The site on the carnitine operon protein CaiE from Burkholderiales posed a mixed chemical problem. Its strands and loops placed acidic and basic side chains among histidines and glycines, so an antibody Fv had to accommodate both charges while covering stretches with little side chain to grip. All structures, and every gain, loss or lack of change described here, were computed rather than measured.

Target sequence: MTCYELSGKRPCIDASSFVHESAVLIGDVHIGPGCYIGPCASLRGDFGRIEVGAGSNIQDCCVLHVAHGEFCRLEINSHIGHGAIVHGAHIGRDAMIGMNAVVMDGVEVGDTAIVGACAFLAGGATYSARHARNWSACARRTRAHAE

Starting Fv: VH: EVQLVQSGAEVKKPGASVKVSCKASGYTSLLYGIYWVRQAPGQGLEWIGEINAEFDEKNFNEKFKSRATLTVDTSTSTAYLELSSLRSEDTAVYYCARRTRRMYWGQGTLVTVSS VL: DIQMTQSPSSLSASVGDRVTITCKASQNIYSYLAWFQQKPGKAPKGLIRSSSYLFSGVPSRFSGSGSGTDFTLTISSLQPEDFATYYCQQYYSDTRTFGQGTKVEIK

Predicted structure:
């Protein structure tokens, strides 16, 4: 794994977690116990803080980034599917983010929610456990209500 | 929406302990981290410490480290601050706050320490 | 601990005035600086994070600037609801610290 210090912050990784050698972690990144960080994942905590909760799984080629002074937070046992982009969002415990999904700033994905592959989650929206998205159904102006 | 509701006012004698609760609603997880701030009458804000149960992380202002205990009960979505060996200078309003994308504050709990 | 020093400790201003408050850190905190507003008897309210980025819902008349050790909060045109005490806070270190506060009073 390749870790970089930036602005006086360096990645903090629990000893029980696996981070693939091709993953890149930069700055204010915290990895909890029992996590898996897959090949070519990029976690960049340069503008804000990235927190990965215990038991979380971040698959190949995922990108986690965050806006200035914000958090990108994955709760316990979250799953981020291959190639997904999670930008300044909150992913609930046991939630699943489908492959190549794009989760934008301020999105809150509820506990146990399942986000379909290639879904686009527009900034600021909240998605509950009863909410499922697929790439063909996710319009930019469509907003799910909590159920 | 997240709401933080704190326990009611307390009156204590010097040397006693106090335990202030902070219950989260809306989003039931306290895994975002909770921090505690106090404000003595007519004074500024003073950071006490923080707890992030998700990472087993606790950080304390050194001034309080030997007397303060921070805990979280995830089953009830409630955080607690316990402050022991109370002194009259511990008289203050105690606030909990939640570290999320937005800043959420509890309503405050007045703790009065008098002999 | 990182000491945060605000100036001035109080000021009087009229509605419509431009108000500037400064905050100095005892060491480099990069841009890990927040500003809070507090009215009497109320909990604090977040205004600015990361030196210059407004929290959601904060009016655009509020702005922040600075990095390193010197930071500024500006209210471009003071409104009646802006009479309050303002605090800076560093969150660079694990031991957060507040400035002593600046009280903004109506003239």
């Amino acid at each position: 794994m390749t870790c970089y210090e930036l602005s006086g912050k360096r990645p903090c990784i629990d000893a029980s977690s696996f981070v693939h050698e091709s993953a890149v972690l930069i700055g204010d990144v915290h990895i909890g116990p029992g996590c898996y960080i897959g090949p070519c994942a990029s976690l960049r905590g340069d503008f804000g803080r990235i927190e990965v909760g215990a038991g979380s799984n971040i698959q190949d080629c995922c990108v986690l980034h965050v806006a200035h002074g914000e958090f990108c937070r994955l709760e316990i046992n979250s799953h981020i599917g291959h190639g997904a982009i999670v930008h300044g969002a909150h992913i609930g415990r046991d939630a699943m983010i489908g492959m190549n999904a794009v989760v934008m700033d301020g999105v809150e994905v509820g506990d146990t929610a399942i986000v379909g592959a290639c879904a686009f989650l527009a900034g600021g929206a909240t998605y509950s456990a009863r909410h499922a998205r697929n790439w063909s159904a996710c319009a930019r102006r469509t907003r799910a209500h909590a159920e | 929406e997240v709401q933080l509701v704190q326990s009611g006012a307390e009156v204590k004698k010097p040397g006693a302990s106090v335990k202030v609760s902070c219950k989260a609603s809306g989003y039931t997880s306290l895994l975002y981290g909770i921090y505690w701030v106090r404000q003595a009458p007519g004074q500024g804000l003073e950071w006490i410490g923080e707890i992030n149960a998700e990472f087993d992380e606790k950080n304390f202002n050194e001034k309080f480290k030997s007397r303060a205990t921070l805990t979280v009960d995830t089953s009830t979505s409630t955080a607690y601050l316990e402050l022991s060996s109370l002194r009259s200078e511990d008289t203050a309003v105690y606030y909990c706050a939640r570290r999320t994308r937005r800043m959420y504050w509890g309503q405050g709990t007045l703790v009065t320490v008098s002999s | 601990d990182i000491q945060m020093t605000q100036s001035p400790s109080s000021l009087s201003a009229s509605v419509g005035d431009r108000v500037t408050i400064t905050c100095k850190a005892s060491q480099n905190i990069y841009s890990y600086l927040a500003w809070f507003q507090q009215k009497p008897g109320k909990a604090p309210k977040g205004l600015i994070r990361s030196s210059s980025y407004l929290f959601s819902g904060v009016p655009s008349r509020f702005s922040g600037s600075g990095s390193g050790t010197d930071f500024t909060l500006t209210i471009s045109s003071l409104q009646p609801e802006d009479f309050a005490t303002y605090y800076c806070q560093q969150y660079y270190s694990d031991t957060r610290t507040f400035g002593q506060g600046t009280k903004v009073e109506i003239k």

Residues were numbered sequentially along each chain. Each mutant was compared with the reference, the best design up to that point.

The first mutant combined heavy-chain p.Tyr27Trp + light-chain p.Tyr30Gly. Tyr27 had only grazed target Glu108, whereas Tyr30 had rested against target Ser7 and Gly8. When these swaps were put into the binder, predicted affinity fell sharply. No reliable binding geometry emerged. Removing the light-chain ring may have left that target loop uncovered, but the effects of the two swaps could not be separated.

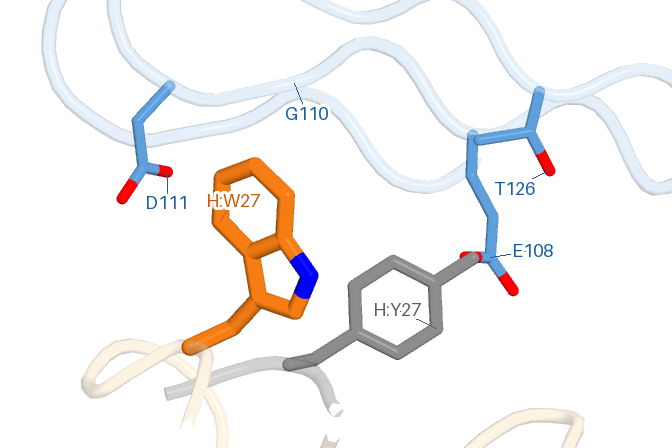
Heavy-chain p.Tyr27Trp near target Glu108, Gly110, Asp111 and Thr126, with the old side chain gray, the new one orange and target residues blue. The close-ups each come from a single predicted structure, whose polar contacts are dashed; the description keeps to bonds found in a majority of the models.

Light-chain p.Tyr91Lys replaced a CDR-L3 tyrosine that had brushed target Gly69. Bearing this swap, the binder was predicted to bind less strongly, and it could not be placed with confidence. So marginal a contact did not explain the loss; the ring may have supported the neighbouring antibody loops.

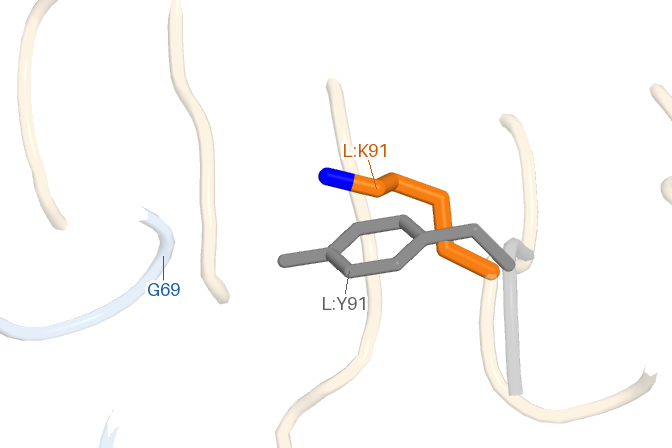
Light-chain p.Tyr91Lys near target Gly69, with the mutant laid onto the reference pose.

Heavy-chain p.Glu54Tyr + light-chain p.Arg49Asp altered two charged positions. Glu54 had lain against target Ile76 and the like-charged Glu75. Arg49, a framework residue, had contacted target Gly69, hydrogen-bonded to the His68 backbone and formed a salt bridge with Glu70. With both swaps made, the binder was expected to bind far worse. Its placement was uncertain. Aspartate facing target Glu70 could have been repulsive, although the bulky tyrosine may also have contributed.

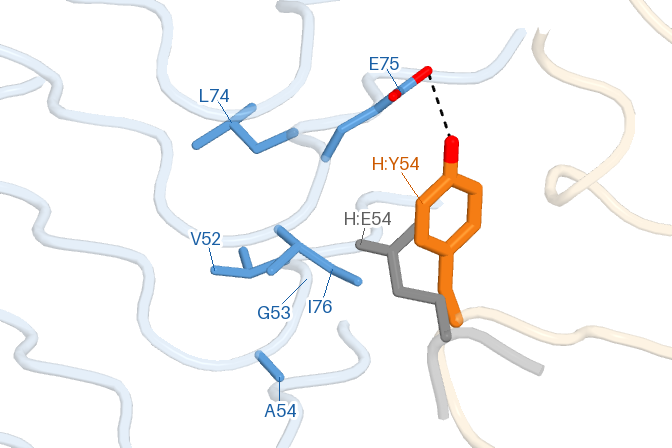
Heavy-chain p.Glu54Tyr among target Val52, Gly53, Ala54, Leu74, Glu75 and Ile76.

Light-chain p.Arg49Asn exchanged the same arginine, the partner of target His68, Gly69 and Glu70, for a neutral amide. The swap was predicted to be roughly binding-neutral and was not retained. Asparagine only skimmed those residues. Elsewhere, heavy-chain Leu31 and Arg99 reached target Arg73 and Phe71, respectively, and light-chain Tyr32 hydrogen-bonded to the target Ser7 backbone. These contacts may have compensated for the lost salt bridge.

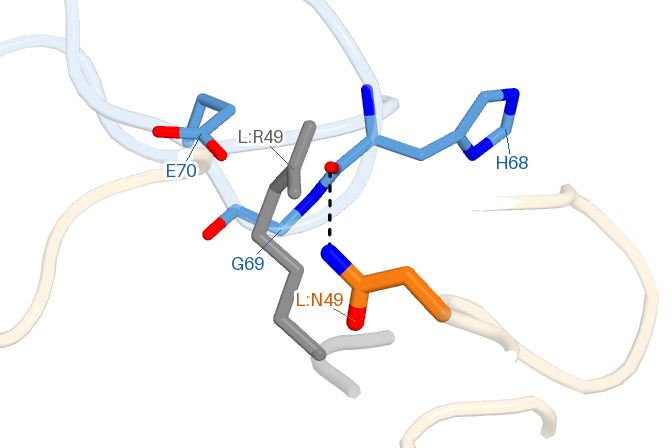
Light-chain p.Arg49Asn beside target His68, Gly69 and Glu70.

Heavy-chain p.Tyr32Phe removed the hydroxyl from a CDR-H1 ring that had touched target Arg73 and His90. The computed call was that binding went up, and this mutant became the reference. Phenylalanine kept those contacts and added target Leu74 and Glu75, while heavy-chain Tyr27 and Arg99 reached target Thr126 and Phe71, respectively. Without a polar tip to accommodate, the ring probably settled closer to the strand.

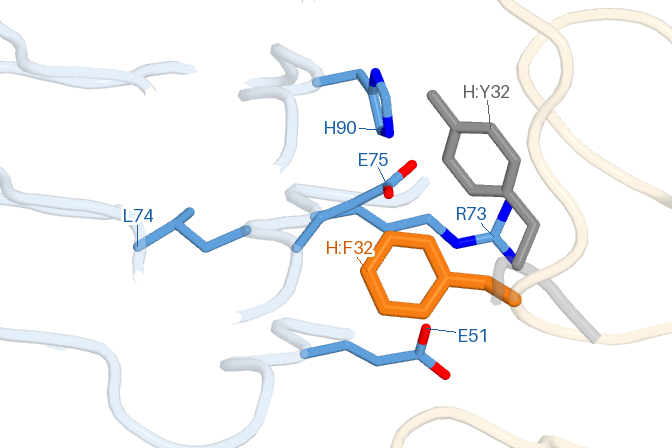
Heavy-chain p.Tyr32Phe among target Glu51, Arg73, Leu74, Glu75 and His90.

Heavy-chain p.Phe55His changed a CDR-H2 ring that had lain across target His30, Gly32, Glu51 and Val52. The swap was expected to lower affinity greatly, and the model gave no dependable complex. The smaller, more polar imidazole was presumably a poor substitute for a hydrophobic face over these strands.

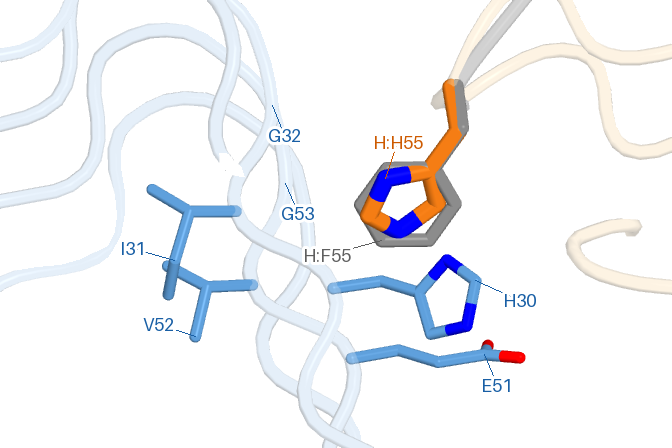
Heavy-chain p.Phe55His near target His30, Ile31, Gly32, Glu51, Val52 and Gly53.

Heavy-chain p.Tyr27Leu + light-chain p.Tyr92His replaced two tyrosines. In the reference, Tyr27 had touched target Thr126 and Ser128; Tyr92 had covered target Gly8 and Lys9, with a backbone hydrogen bond to the latter. When the pair was introduced, predicted affinity rose, and both swaps were carried forward. Leu27 retained only the Thr126 contact. His92 preserved the tyrosine's interactions and added a hydrogen bond to the target Ser7 backbone. That bond was a plausible source of the gain, but neither swap was tested alone.

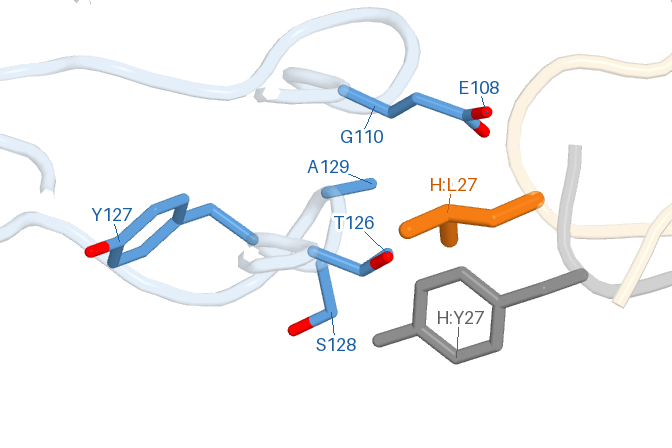
Heavy-chain p.Tyr27Leu near target Glu108, Gly110, Thr126, Tyr127, Ser128 and Ala129.

Heavy-chain p.Arg101Phe altered a CDR-H3 arginine that had formed a salt bridge with target Glu70 and contacted Asp105 and Gly106. With this swap, the binder was modelled as binding less strongly. Phenylalanine touched target Gly106 and Glu108 but lost Glu70 and Asp105. An uncharged ring apparently suited this acidic patch less well than a cation.

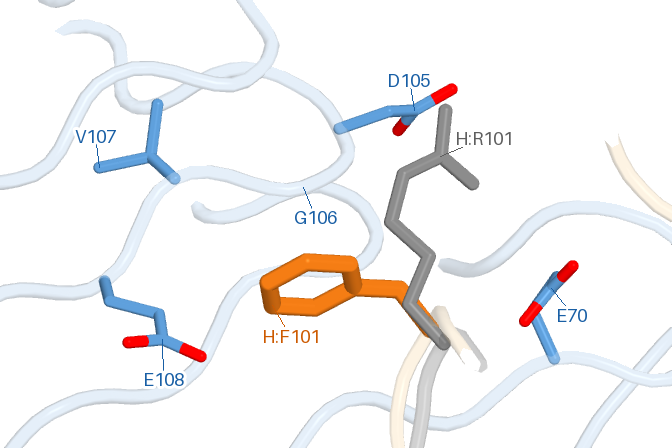
Heavy-chain p.Arg101Phe among target Glu70, Asp105, Gly106, Val107 and Glu108.

In heavy-chain p.Arg99Leu + light-chain p.Tyr30Trp, the arginine had touched target Phe71 and made a backbone hydrogen bond with Arg73, while the tyrosine had covered target Ser7 and Gly8. Once both were replaced, the binder was expected to bind much worse. Leu99 scarcely reached Phe71, Trp30 kept only Ser7, and the binder shifted. Heavy-chain Phe32 lost target Arg73, and light-chain Arg49 lost target Gly69 and its bond to His68. Heavy-chain Phe55 gained target Ile31, and heavy-chain Glu57 paired with target Arg49, apparently without compensating. Either swap could have caused the displacement.

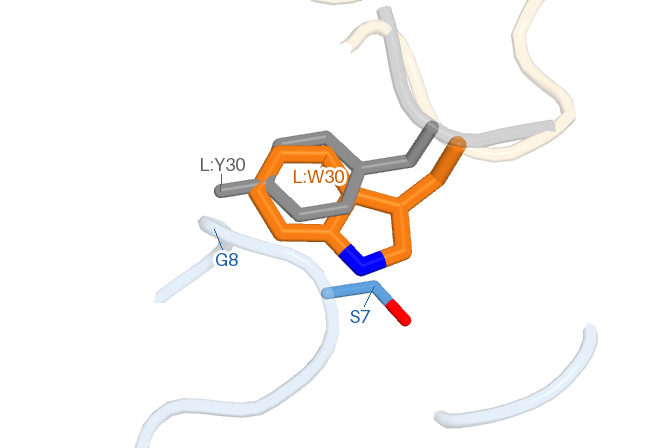
Light-chain p.Tyr30Trp beside target Ser7 and Gly8.

Light-chain p.Tyr32Val shortened a CDR-L1 side chain that had rested on target Lys9. The swap was a predicted loss for binding. Valine contacted target Gly69 instead, in an altered pose. Light-chain Tyr30 moved from target Ser7 and Gly8 to His68, and light-chain Arg49 lost its bond to that histidine's backbone. Heavy-chain Glu57 gained a salt bridge to target Arg49, and heavy-chain Arg101 a hydrogen bond to the target Gly88 backbone. The ring on Lys9 had probably helped to hold the light chain in register.

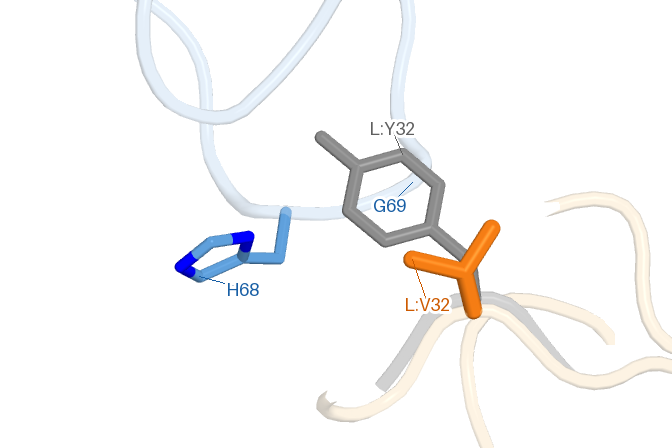
Light-chain p.Tyr32Val near target His68 and Gly69, with the reference binder laid onto the new pose.

Light-chain p.Tyr53Ile replaced a CDR-L2 tyrosine that had both leaned on and hydrogen-bonded to target His68. Here the prediction was that binding went steeply down, with no trustworthy pose. Isoleucine offered neither a flat ring nor a hydroxyl, and either may have been needed against the histidine.

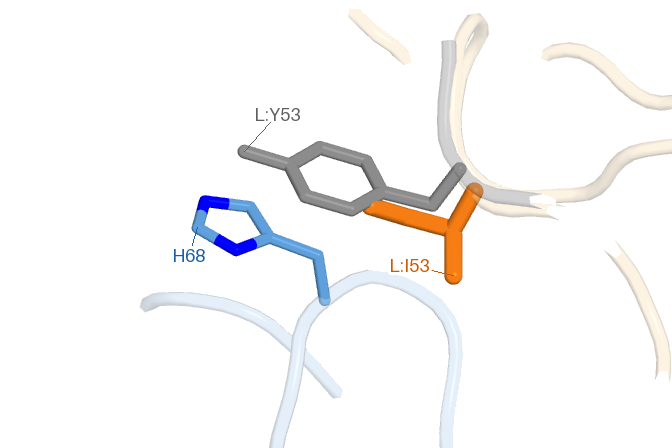
Light-chain p.Tyr53Ile beside target His68, with the mutant laid onto the reference pose.

Light-chain p.Tyr30Val changed only the ring over target Ser7 and Gly8. It was expected to lower affinity substantially, and the binder's position was unresolved. Together with the glycine and tryptophan mutants, each of which carried a second swap, this suggested that the loop suited a ring of tyrosine's size.

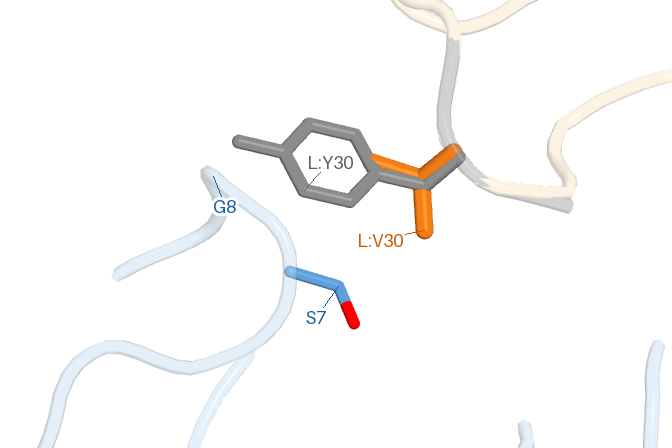
Light-chain p.Tyr30Val beside target Ser7 and Gly8, with the mutant laid onto the reference pose.

Light-chain p.Tyr32Glu put an acid in place of the ring on target Lys9. When it was introduced, computed affinity dropped sharply. No credible complex supported a salt bridge with the lysine. As with valine, loss of the aromatic surface was a likely cause, and nearby target Asp28 may also have repelled the carboxylate.

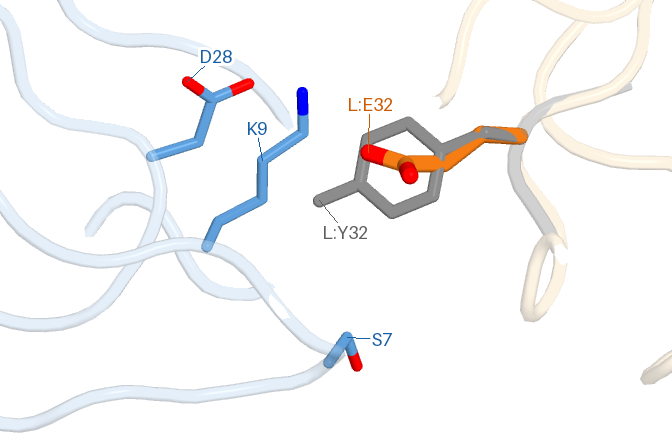
Light-chain p.Tyr32Glu near target Ser7, Lys9 and Asp28, with the mutant laid onto the reference pose.

Heavy-chain p.Phe55Ile + light-chain p.Tyr32Arg replaced the ring on target His30, Gly32, Glu51 and Val52 and the ring on target Lys9. Carrying both, the binder was predicted to bind far less strongly and lacked a well-defined pose. Isoleucine may have lacked the necessary flat face, and arginine may have repelled Lys9; their contributions were not separable.

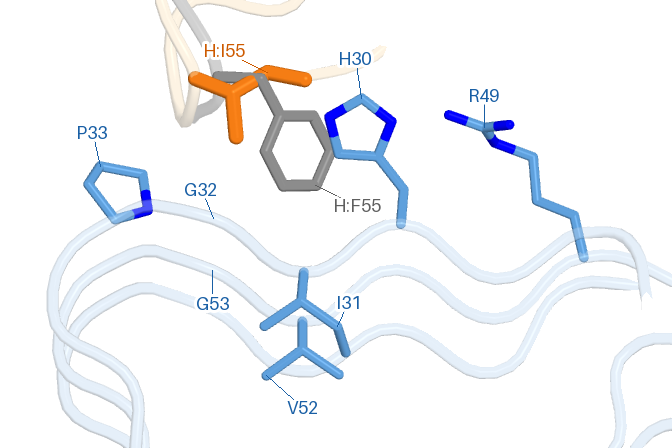
Heavy-chain p.Phe55Ile near target His30, Ile31, Gly32, Arg49, Val52 and Gly53, with the mutant laid onto the reference pose.

Heavy-chain p.Glu54Leu replaced the CDR-H2 acid that, in the reference, had touched target Ile76 and hydrogen-bonded to its backbone while lying close to Glu75. With this swap made, the binder was expected to bind better, and the mutant became the reference. Leucine gave up the hydrogen bond and settled against target Gly53 and Glu75. Relief of charge repulsion, together with nonpolar contact, probably outweighed that loss. Tyrosine had also removed the charge, but it was bulkier and had been accompanied by a light-chain swap.

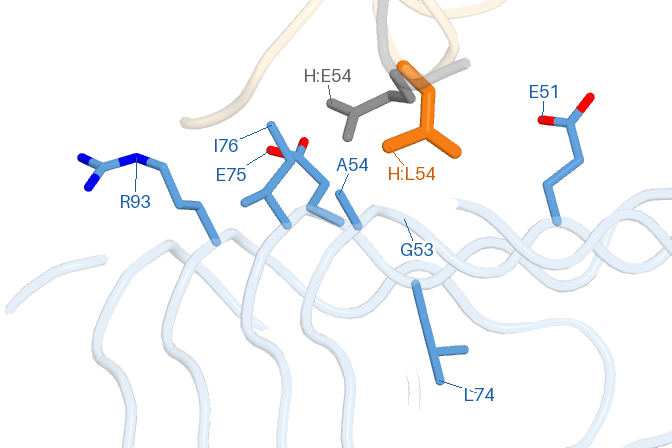
Heavy-chain p.Glu54Leu among target Glu51, Gly53, Ala54, Leu74, Glu75, Ile76 and Arg93.

The best design overall carried heavy-chain p.Tyr27Leu + p.Tyr32Phe + p.Glu54Leu and light-chain p.Tyr92His. It was predicted to bind far better than the starting Fv, although confidence in its modelled interface was only moderate.

Final Fv: VH: EVQLVQSGAEVKKPGASVKVSCKASGLTSLLFGIYWVRQAPGQGLEWIGEINALFDEKNFNEKFKSRATLTVDTSTSTAYLELSSLRSEDTAVYYCARRTRRMYWGQGTLVTVSS VL: DIQMTQSPSSLSASVGDRVTITCKASQNIYSYLAWFQQKPGKAPKGLIRSSSYLFSGVPSRFSGSGSGTDFTLTISSLQPEDFATYYCQQYHSDTRTFGQGTKVEIK

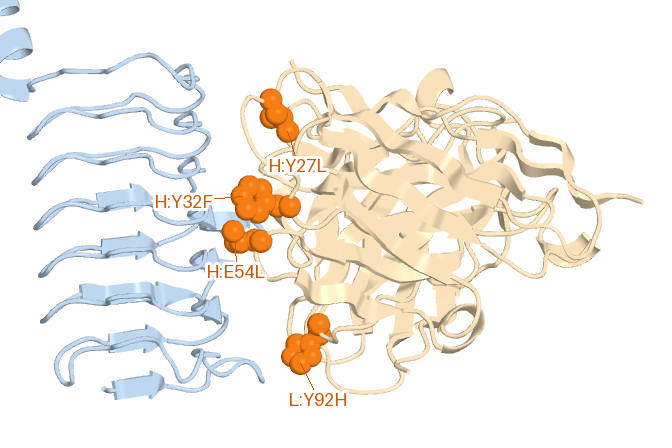
The whole final complex, with the target pale blue, the binder pale orange and side chains that differ from the start as orange spheres.

On the heavy chain, the predictions favored nonpolar side chains over the target's strands and adjoining loops: Phe55 across target His30, Gly32, Glu51 and Val52, Phe32 against target Arg73, Glu75 and His90, and Leu54 beside target Gly53 and Glu75. Charge was favored at heavy-chain Arg101, facing target Glu70 and Asp105. On the light chain, they favored Tyr30 and Tyr32 over the target loop from Ser7 to Lys9, Tyr53 against target His68, and retention of Tyr91 despite its slight contact. Light-chain His92 suited the same Ser7 loop, although its benefit was not separated from that of heavy-chain Leu27, and light-chain position 49 tolerated either arginine or asparagine. The predictions argued against placing an acid beside target Glu75, removing the heavy-chain cation from the acidic patch, or trading the contacting rings for short aliphatic or charged side chains, even where an opposite charge lay nearby.